The target is a bacterial HicB family protein, and the binder is a nanobody (VHH).

Target sequence: MNLTAVYVQDGEWIVAWLAEMPRVHTQGKTIEEARENLRDALELTFATKREESERNLVGKTVLQRETLAVGV

Starting nanobody: EVQLLESGGGLVQPGGSLRLSCAASGRTSGIRIVAWFRQAPGKERELVSEILPGDEINYADSVKGRFTISRDNSKNTLYLQMNSLKPEDTAVYYCNADAVYGKSTESYWGQGTLVTVSS

The two are predicted to dock like this:
Amino acid sequence: MNLTAVYVQDGEWIVAWLAEMPRVHTQGKTIEEARENLRDALELTFATKREESERNLVGKTVLQRETLAVGV
Amino acid sequence: EVQLLESGGGLVQPGGSLRLSCAASGRTSGIRIVAWFRQAPGKERELVSEILPGDEINYADSVKGRFTISRDNSKNTLYLQMNSLKPEDTAVYYCNADAVYGKSTESYWGQGTLVTVSS
């Protein structure tokens, strides 16, 4: 599965976000910096969501956890 | 820092309308996402509407067609027009903004404004 990064100039910054997940956003001074920062923002978002999910499972009977691959 | 101040809440009868405002001050140039959330008594805070990067606008299903989000960048003000109000819209409404400074993202919240829909 591929995501779509969008880059837009705003003053001295290049603003970046994921078209499929626009709350994942950042900026950089160059497109390369903004791209790196966007990858970091996405990874942090997943880590944070995983931590929150584990907290919300306290007291629940979990039948199964699995890795789910999503095809093209 | 960004400071957010909501206003326009109050008591209104079912079928009525209210317009909420959120004035932003401070380092507002970094704001990339603005939103309205609400929290009813005993419930989790929920997204009502948002303006995302690229100006994509989303609404919660429960308010589509009745509520309209907008903003005036010249005044650094976010609005929520609420029409055809129902008792289930009763909640504290919060203004939210996500800002980016350098590479860091910060989330800011207002203190909330109470909307009561009751006969």

The site on the target comprises strand residues V15, W17, H25, T26 and Q27, loop residues P22 and R23, and helix residues N37 and D40. Numbering runs sequentially along each chain rather than by an antibody scheme, and all mutations are in the binder. Every structure and binding outcome here is a computational estimate, with no measurement behind it.

Trial 1. What do P53M in CDR2 and D98Y in CDR3 do to the starting design?

Prediction: The pair is damaging, and no reliable binding position emerges. Beforehand, binder P53 rests against target W17, P22 and H25, while binder D98 forms a salt bridge with target R23. Either the lost charge or the added bulk could be responsible.

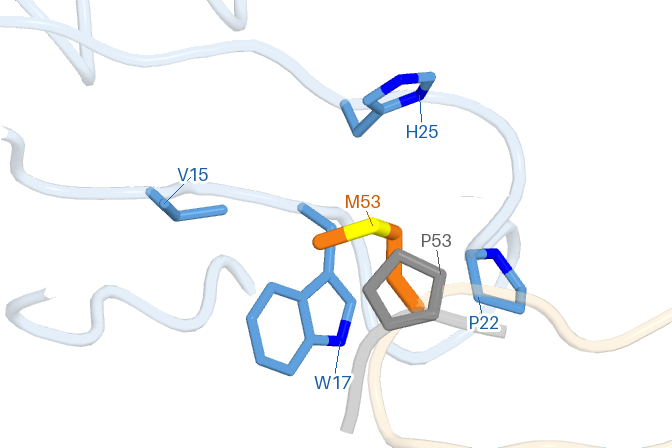
P53M is shown with the old side chain in gray, the new one in orange, and target V15, W17, P22 and H25 in blue. These views use one predicted model apiece and draw its polar contacts as dashes; some don't hold up in repeat predictions, and the text doesn't count them.

Trial 2. How does P53F fare alone?

Prediction: It is tolerated without a gain, so the starting design stays. The phenylalanine keeps contact with target W17 but exchanges target P22 and H25 for V8, D10 and V15, apparently an even trade.

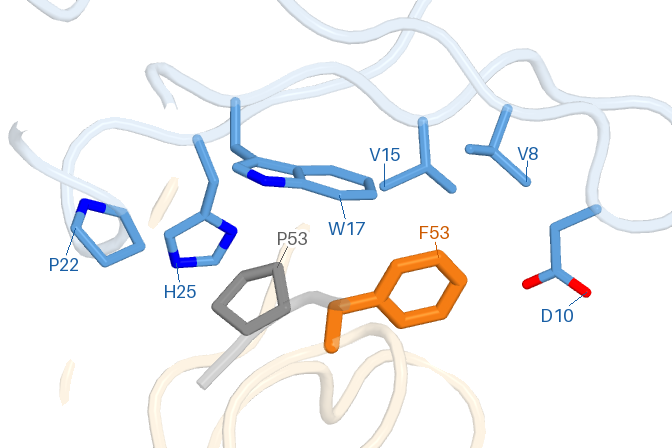
P53F appears with target V8, D10, V15, W17, P22 and H25.

Trial 3. What happens with V34M in CDR1 plus D98L, V100L and S107D in CDR3?

Prediction: Modelled affinity rises, making this the best design so far. Binder L98 now lies against target R23, and D107 takes over the salt bridge, an arrangement that suits arginine's hydrocarbon stem and charged tip. Binder F37 and N96 also engage that arginine. Binder L100 keeps target T26 and Q27 but loses H25, while M34 makes no lasting contact. Some other contacts disappear, including binder K103's salt bridge to target D40. No single mutation can claim the gain, and all four carry forward.

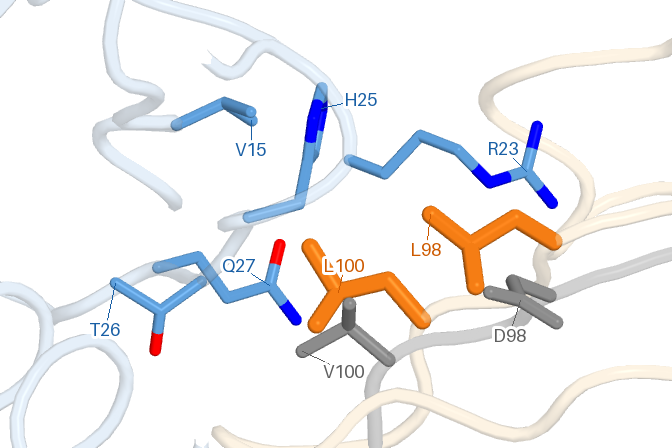
V100L and D98L are shown with target V15, R23, H25, T26 and Q27.

Trial 4. What is the effect of R32K in CDR1?

Prediction: Computed affinity falls sharply, and the nanobody cannot be placed with confidence. Binder R32 pairs with target D10 and lies against target V15 and H25. Lysine retains the charge, so arginine's flat, hydrogen-bonding end group probably matters.

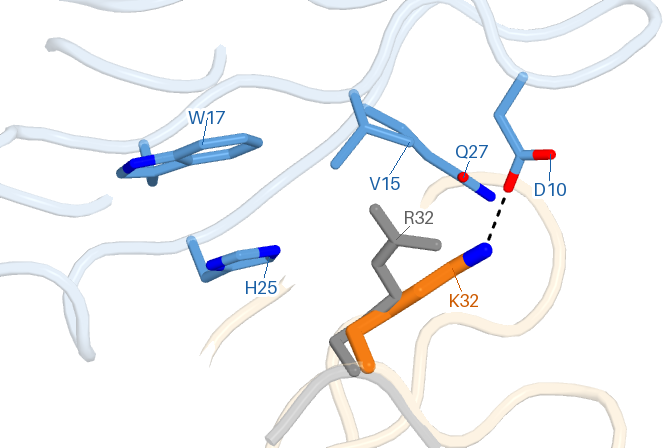
R32K is drawn among target D10, V15, W17, H25 and Q27.

Trial 5. How do I33V, N96G, L98F and D107N work together?

Prediction: The variant is expected to bind more weakly. All four original residues touch target R23, and none of the replacements does. The nanobody shifts, and binder K103 loses target T26 and N37. Stripping partners from the arginine is a plausible cause.

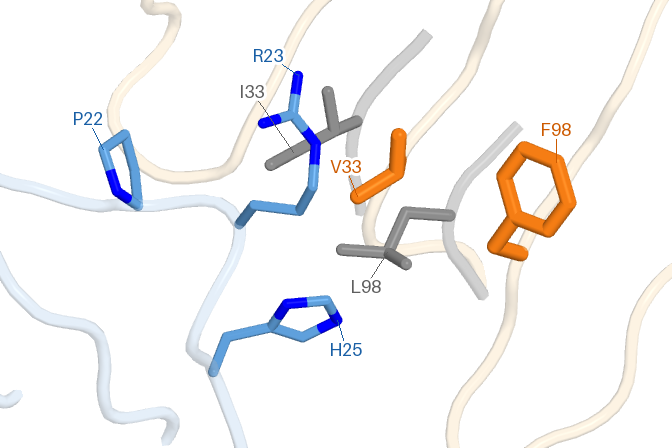
I33V and L98F appear with target P22, R23 and H25.

Trial 6. What about I33W, L52V, N96D and K103Q?

Prediction: The set is severely damaging and yields no dependable complex. The original residues span target P22, R23, H25, T26 and N37. Tryptophan may crowd the interface, but its effect cannot be separated from the rest.

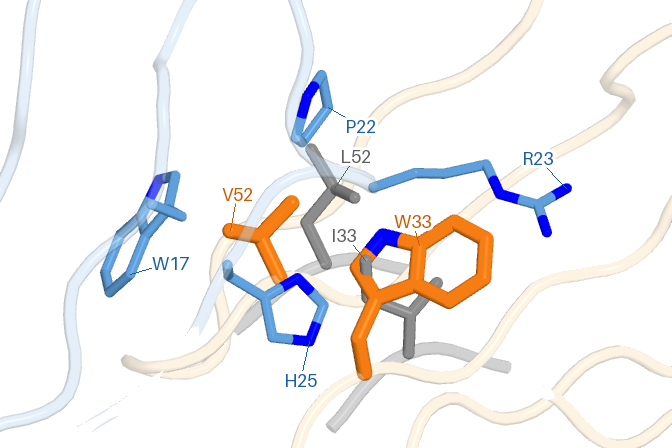
I33W and L52V are shown with target W17, P22, R23 and H25.

Trial 7. What does L98N do?

Prediction: It is tolerated, finishing about level, and leucine is retained. Asparagine replaces packing against target R23 with a hydrogen bond to target H25. Binder F37 and N96 also release the arginine, while binder R32 gains target Q27 and binder P53 gains target P22. The gains and losses seem to balance.

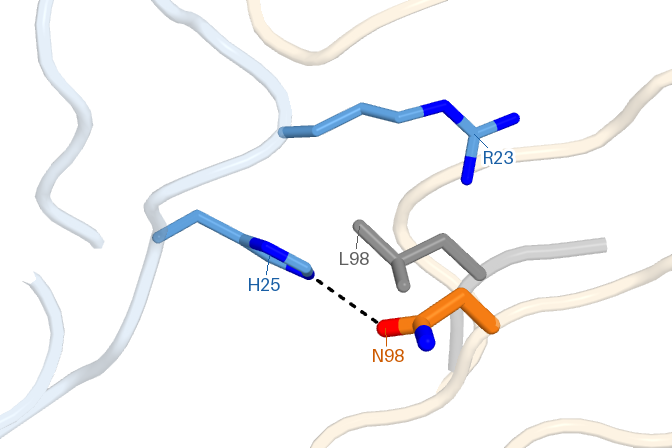
L98N is drawn with target R23 and H25.

Trial 8. How does L52Y in CDR2 compare?

Prediction: It comes out far behind. Both side chains sit against target P22, and binder T105 even gains a hydrogen bond to the backbone of target H25. The contacts do not explain the drop.

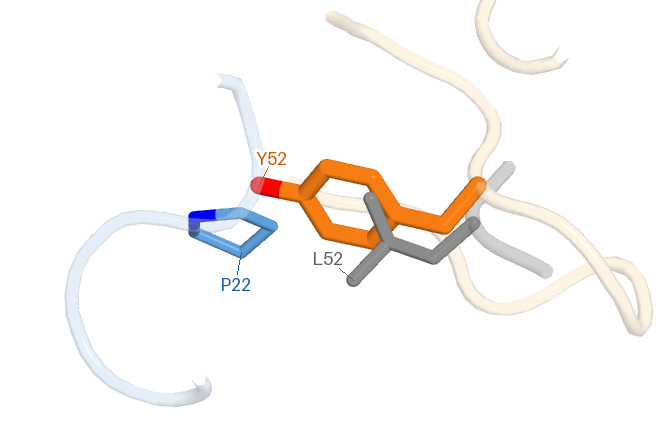
L52Y appears beside target P22.

Trial 9. What follows from G54A in CDR2 and T105A in CDR3?

Prediction: The pair is advantageous, and both join the best design so far. Binder position 54 has no persistent contact either way, and A105 touches target H25 as threonine does. Replacing glycine may stiffen CDR2, or alanine may fit the histidine better, but the contacts settle neither idea.

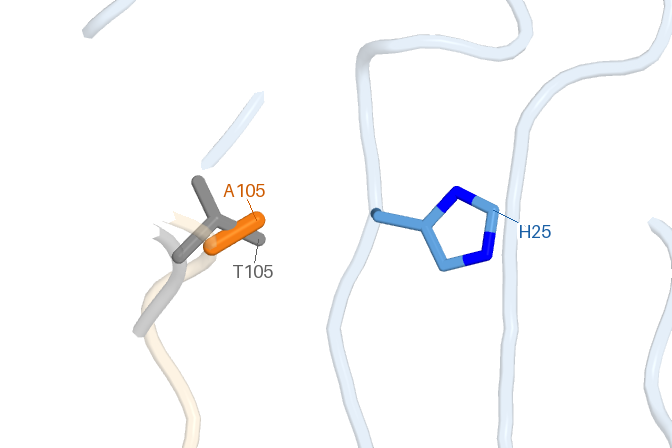
T105A is shown next to target H25.

Trial 10. What comes of R32Y with L98K?

Prediction: Expected affinity drops steeply, with no trustworthy placement. In the best design so far, binder R32 hydrogen-bonds to target H25, and binder L98 touches target R23 and H25. Lysine could repel the target's arginine, and replacing R32 is already costly in trial 4.

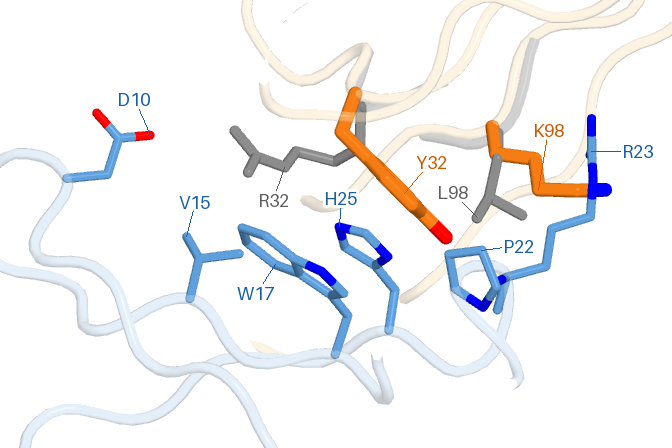
R32Y and L98K are overlaid on the earlier design's pose, with target D10, V15, W17, P22, R23 and H25.

Trial 11. How does the design respond to P53V, N96Y, L98S and L100S?

Prediction: It falls far behind, and its position on the target becomes uncertain. The two leucines cover target R23, H25, T26 and Q27, which small polar serines probably cannot do. The other mutations may also disturb contacts with target W17 and R23.

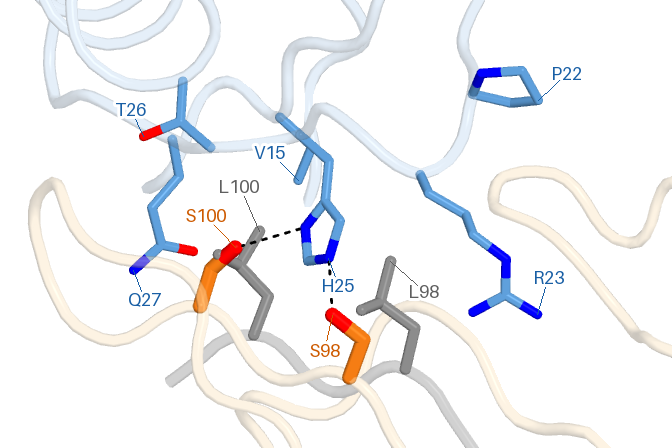
L100S and L98S appear with target V15, P22, R23, H25, T26 and Q27.

Trial 12. What if P53N is combined with L98V?

Prediction: Much weaker binding is expected, and no convincing complex forms. Binder P53 and L98 both touch target H25, and they reach target W17 and R23 respectively. Losing proline's rigid ring or leucine's reach could loosen this packing.

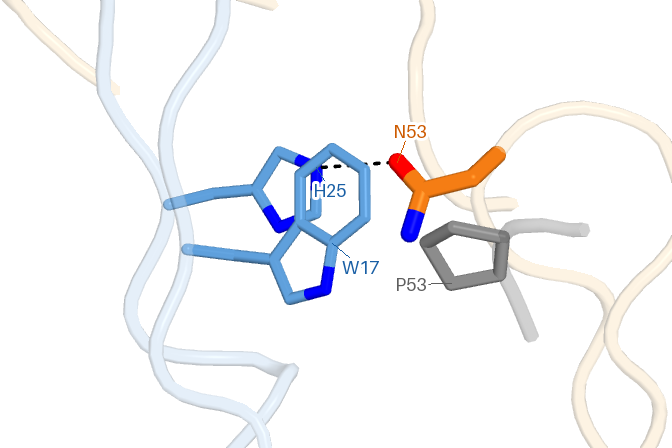
P53N is drawn with target W17 and H25.

Trial 13. What does G30S in CDR1 change?

Prediction: The nanobody is modelled to bind more tightly, so G30S enters the best design so far. Neither residue touches the target steadily, but binder L100 gains contact with target V15. The benefit is probably indirect, perhaps through a less flexible CDR1.

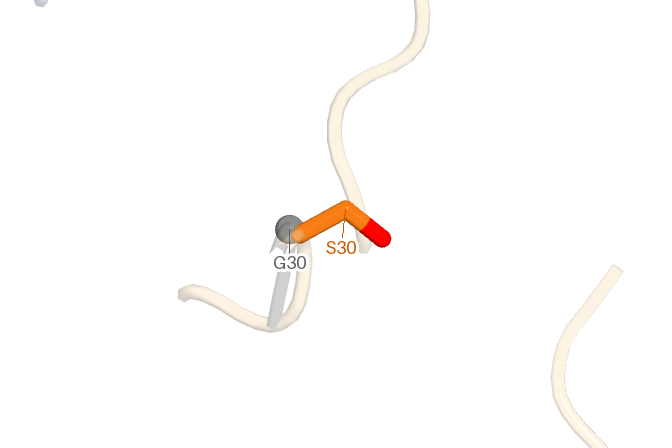
G30S is shown with no target residue near enough to draw.

Trial 14. Where do P53M, L98W, K103Q and A105T leave the design?

Prediction: It ends up far behind, without a reliable binding position. Three mutations enlarge side chains around target H25, which suggests crowding. The fourth alters binder K103, which touches target N37 and makes a backbone hydrogen bond with target T26.

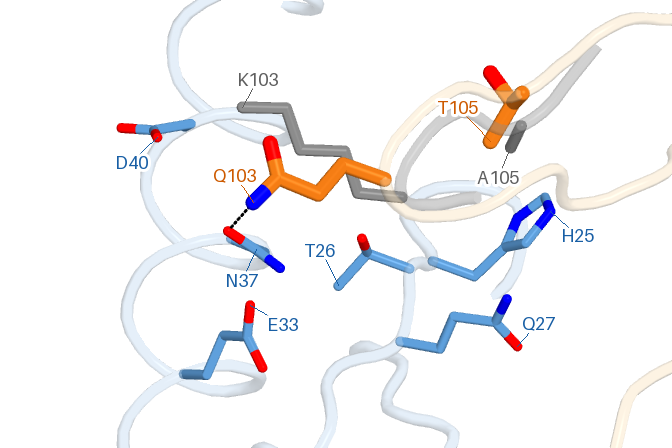
K103Q and A105T appear with target H25, T26, Q27, E33, N37 and D40.

Trial 15. What results from L52I, N96F, L100G and G102Q?

Prediction: These are highly damaging, leaving the complex unresolved. Glycine has no side chain to replace binder L100 across target V15, H25, T26 and Q27, and phenylalanine cannot reproduce binder N96's hydrogen bond to target R23. Binder G102's backbone bond to target Q27 may suffer too.

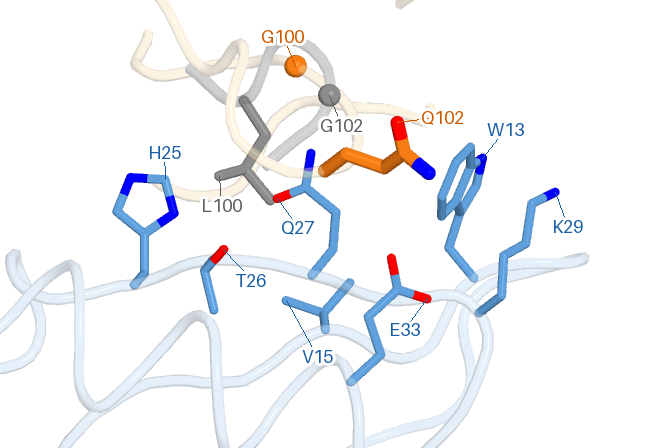
L100G and G102Q are shown with target W13, V15, H25, T26, Q27, K29 and E33.

Trial 16. How do R32K, L52I, L98I and D107E perform?

Prediction: Computed affinity falls a long way. Binder I52 and E107 preserve their predecessors' contacts, but I98 and A105 lose target H25. Binder K32 gains a salt bridge to target D10 while losing target V15 and the hydrogen bond to target H25. A looser hold on the histidine may contribute, although binder I33 gains contact with it.

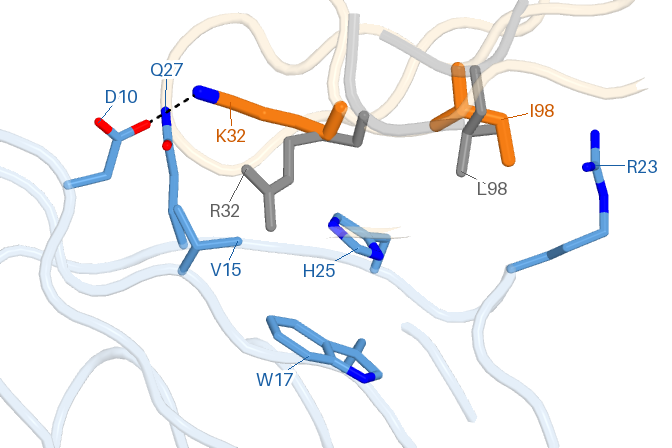
R32K and L98I are drawn with target D10, V15, W17, R23, H25 and Q27.

Trial 17. What do L52R, N96R, G102E and D107Y bring?

Prediction: The variant is expected to bind far more weakly and has no credible placement. Binder N96 and D107 are both partners of target R23, so adding positive charge while removing the acid may repel it. Contacts with target P22 and Q27 could also be disrupted.

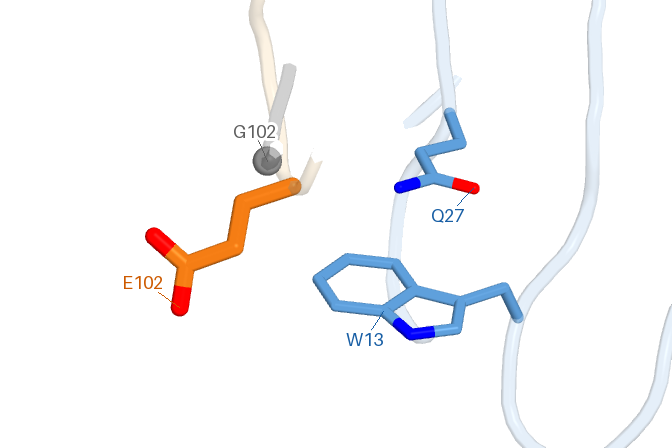
G102E is overlaid on the earlier design's pose, with target W13 and Q27.

The overall best design comes from trial 13 and carries G30S, V34M, G54A, D98L, V100L, T105A and S107D. It comes out far ahead of the start in the prediction, with moderate confidence in its modelled interface.

Final nanobody: EVQLLESGGGLVQPGGSLRLSCAASGRTSSIRIMAWFRQAPGKERELVSEILPADEINYADSVKGRFTISRDNSKNTLYLQMNSLKPEDTAVYYCNALALYGKSAEDYWGQGTLVTVSS

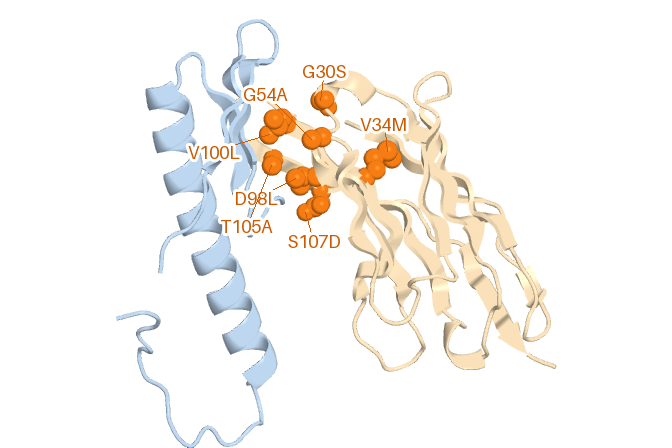
The whole final complex shows the target in pale blue, the binder in pale orange, and side chains that differ from the start as orange spheres.

The predictions favor a binder that surrounds target R23 with acids at E50 and D107, a hydrogen-bond partner at N96, and nonpolar side chains at I33, F37 and L98, although asparagine is tolerated at 98. Around target H25, they favor binder R32, L100, a small A105 and P53, where phenylalanine is tolerated in the starting design. Binder L52 covers target P22, while binder G102 and K103 supply backbone hydrogen bonds to target Q27 and T26. Away from the contacts, serine is preferred to glycine at binder position 30.

The clearest mutations to avoid are R32K and L52Y, each predicted to be very damaging alone. With less certainty, because those mutations come in groups, the predictions also disfavor removing the partners of target R23, placing positive charge beside it, crowding target H25, or shrinking binder L100 to serine or glycine.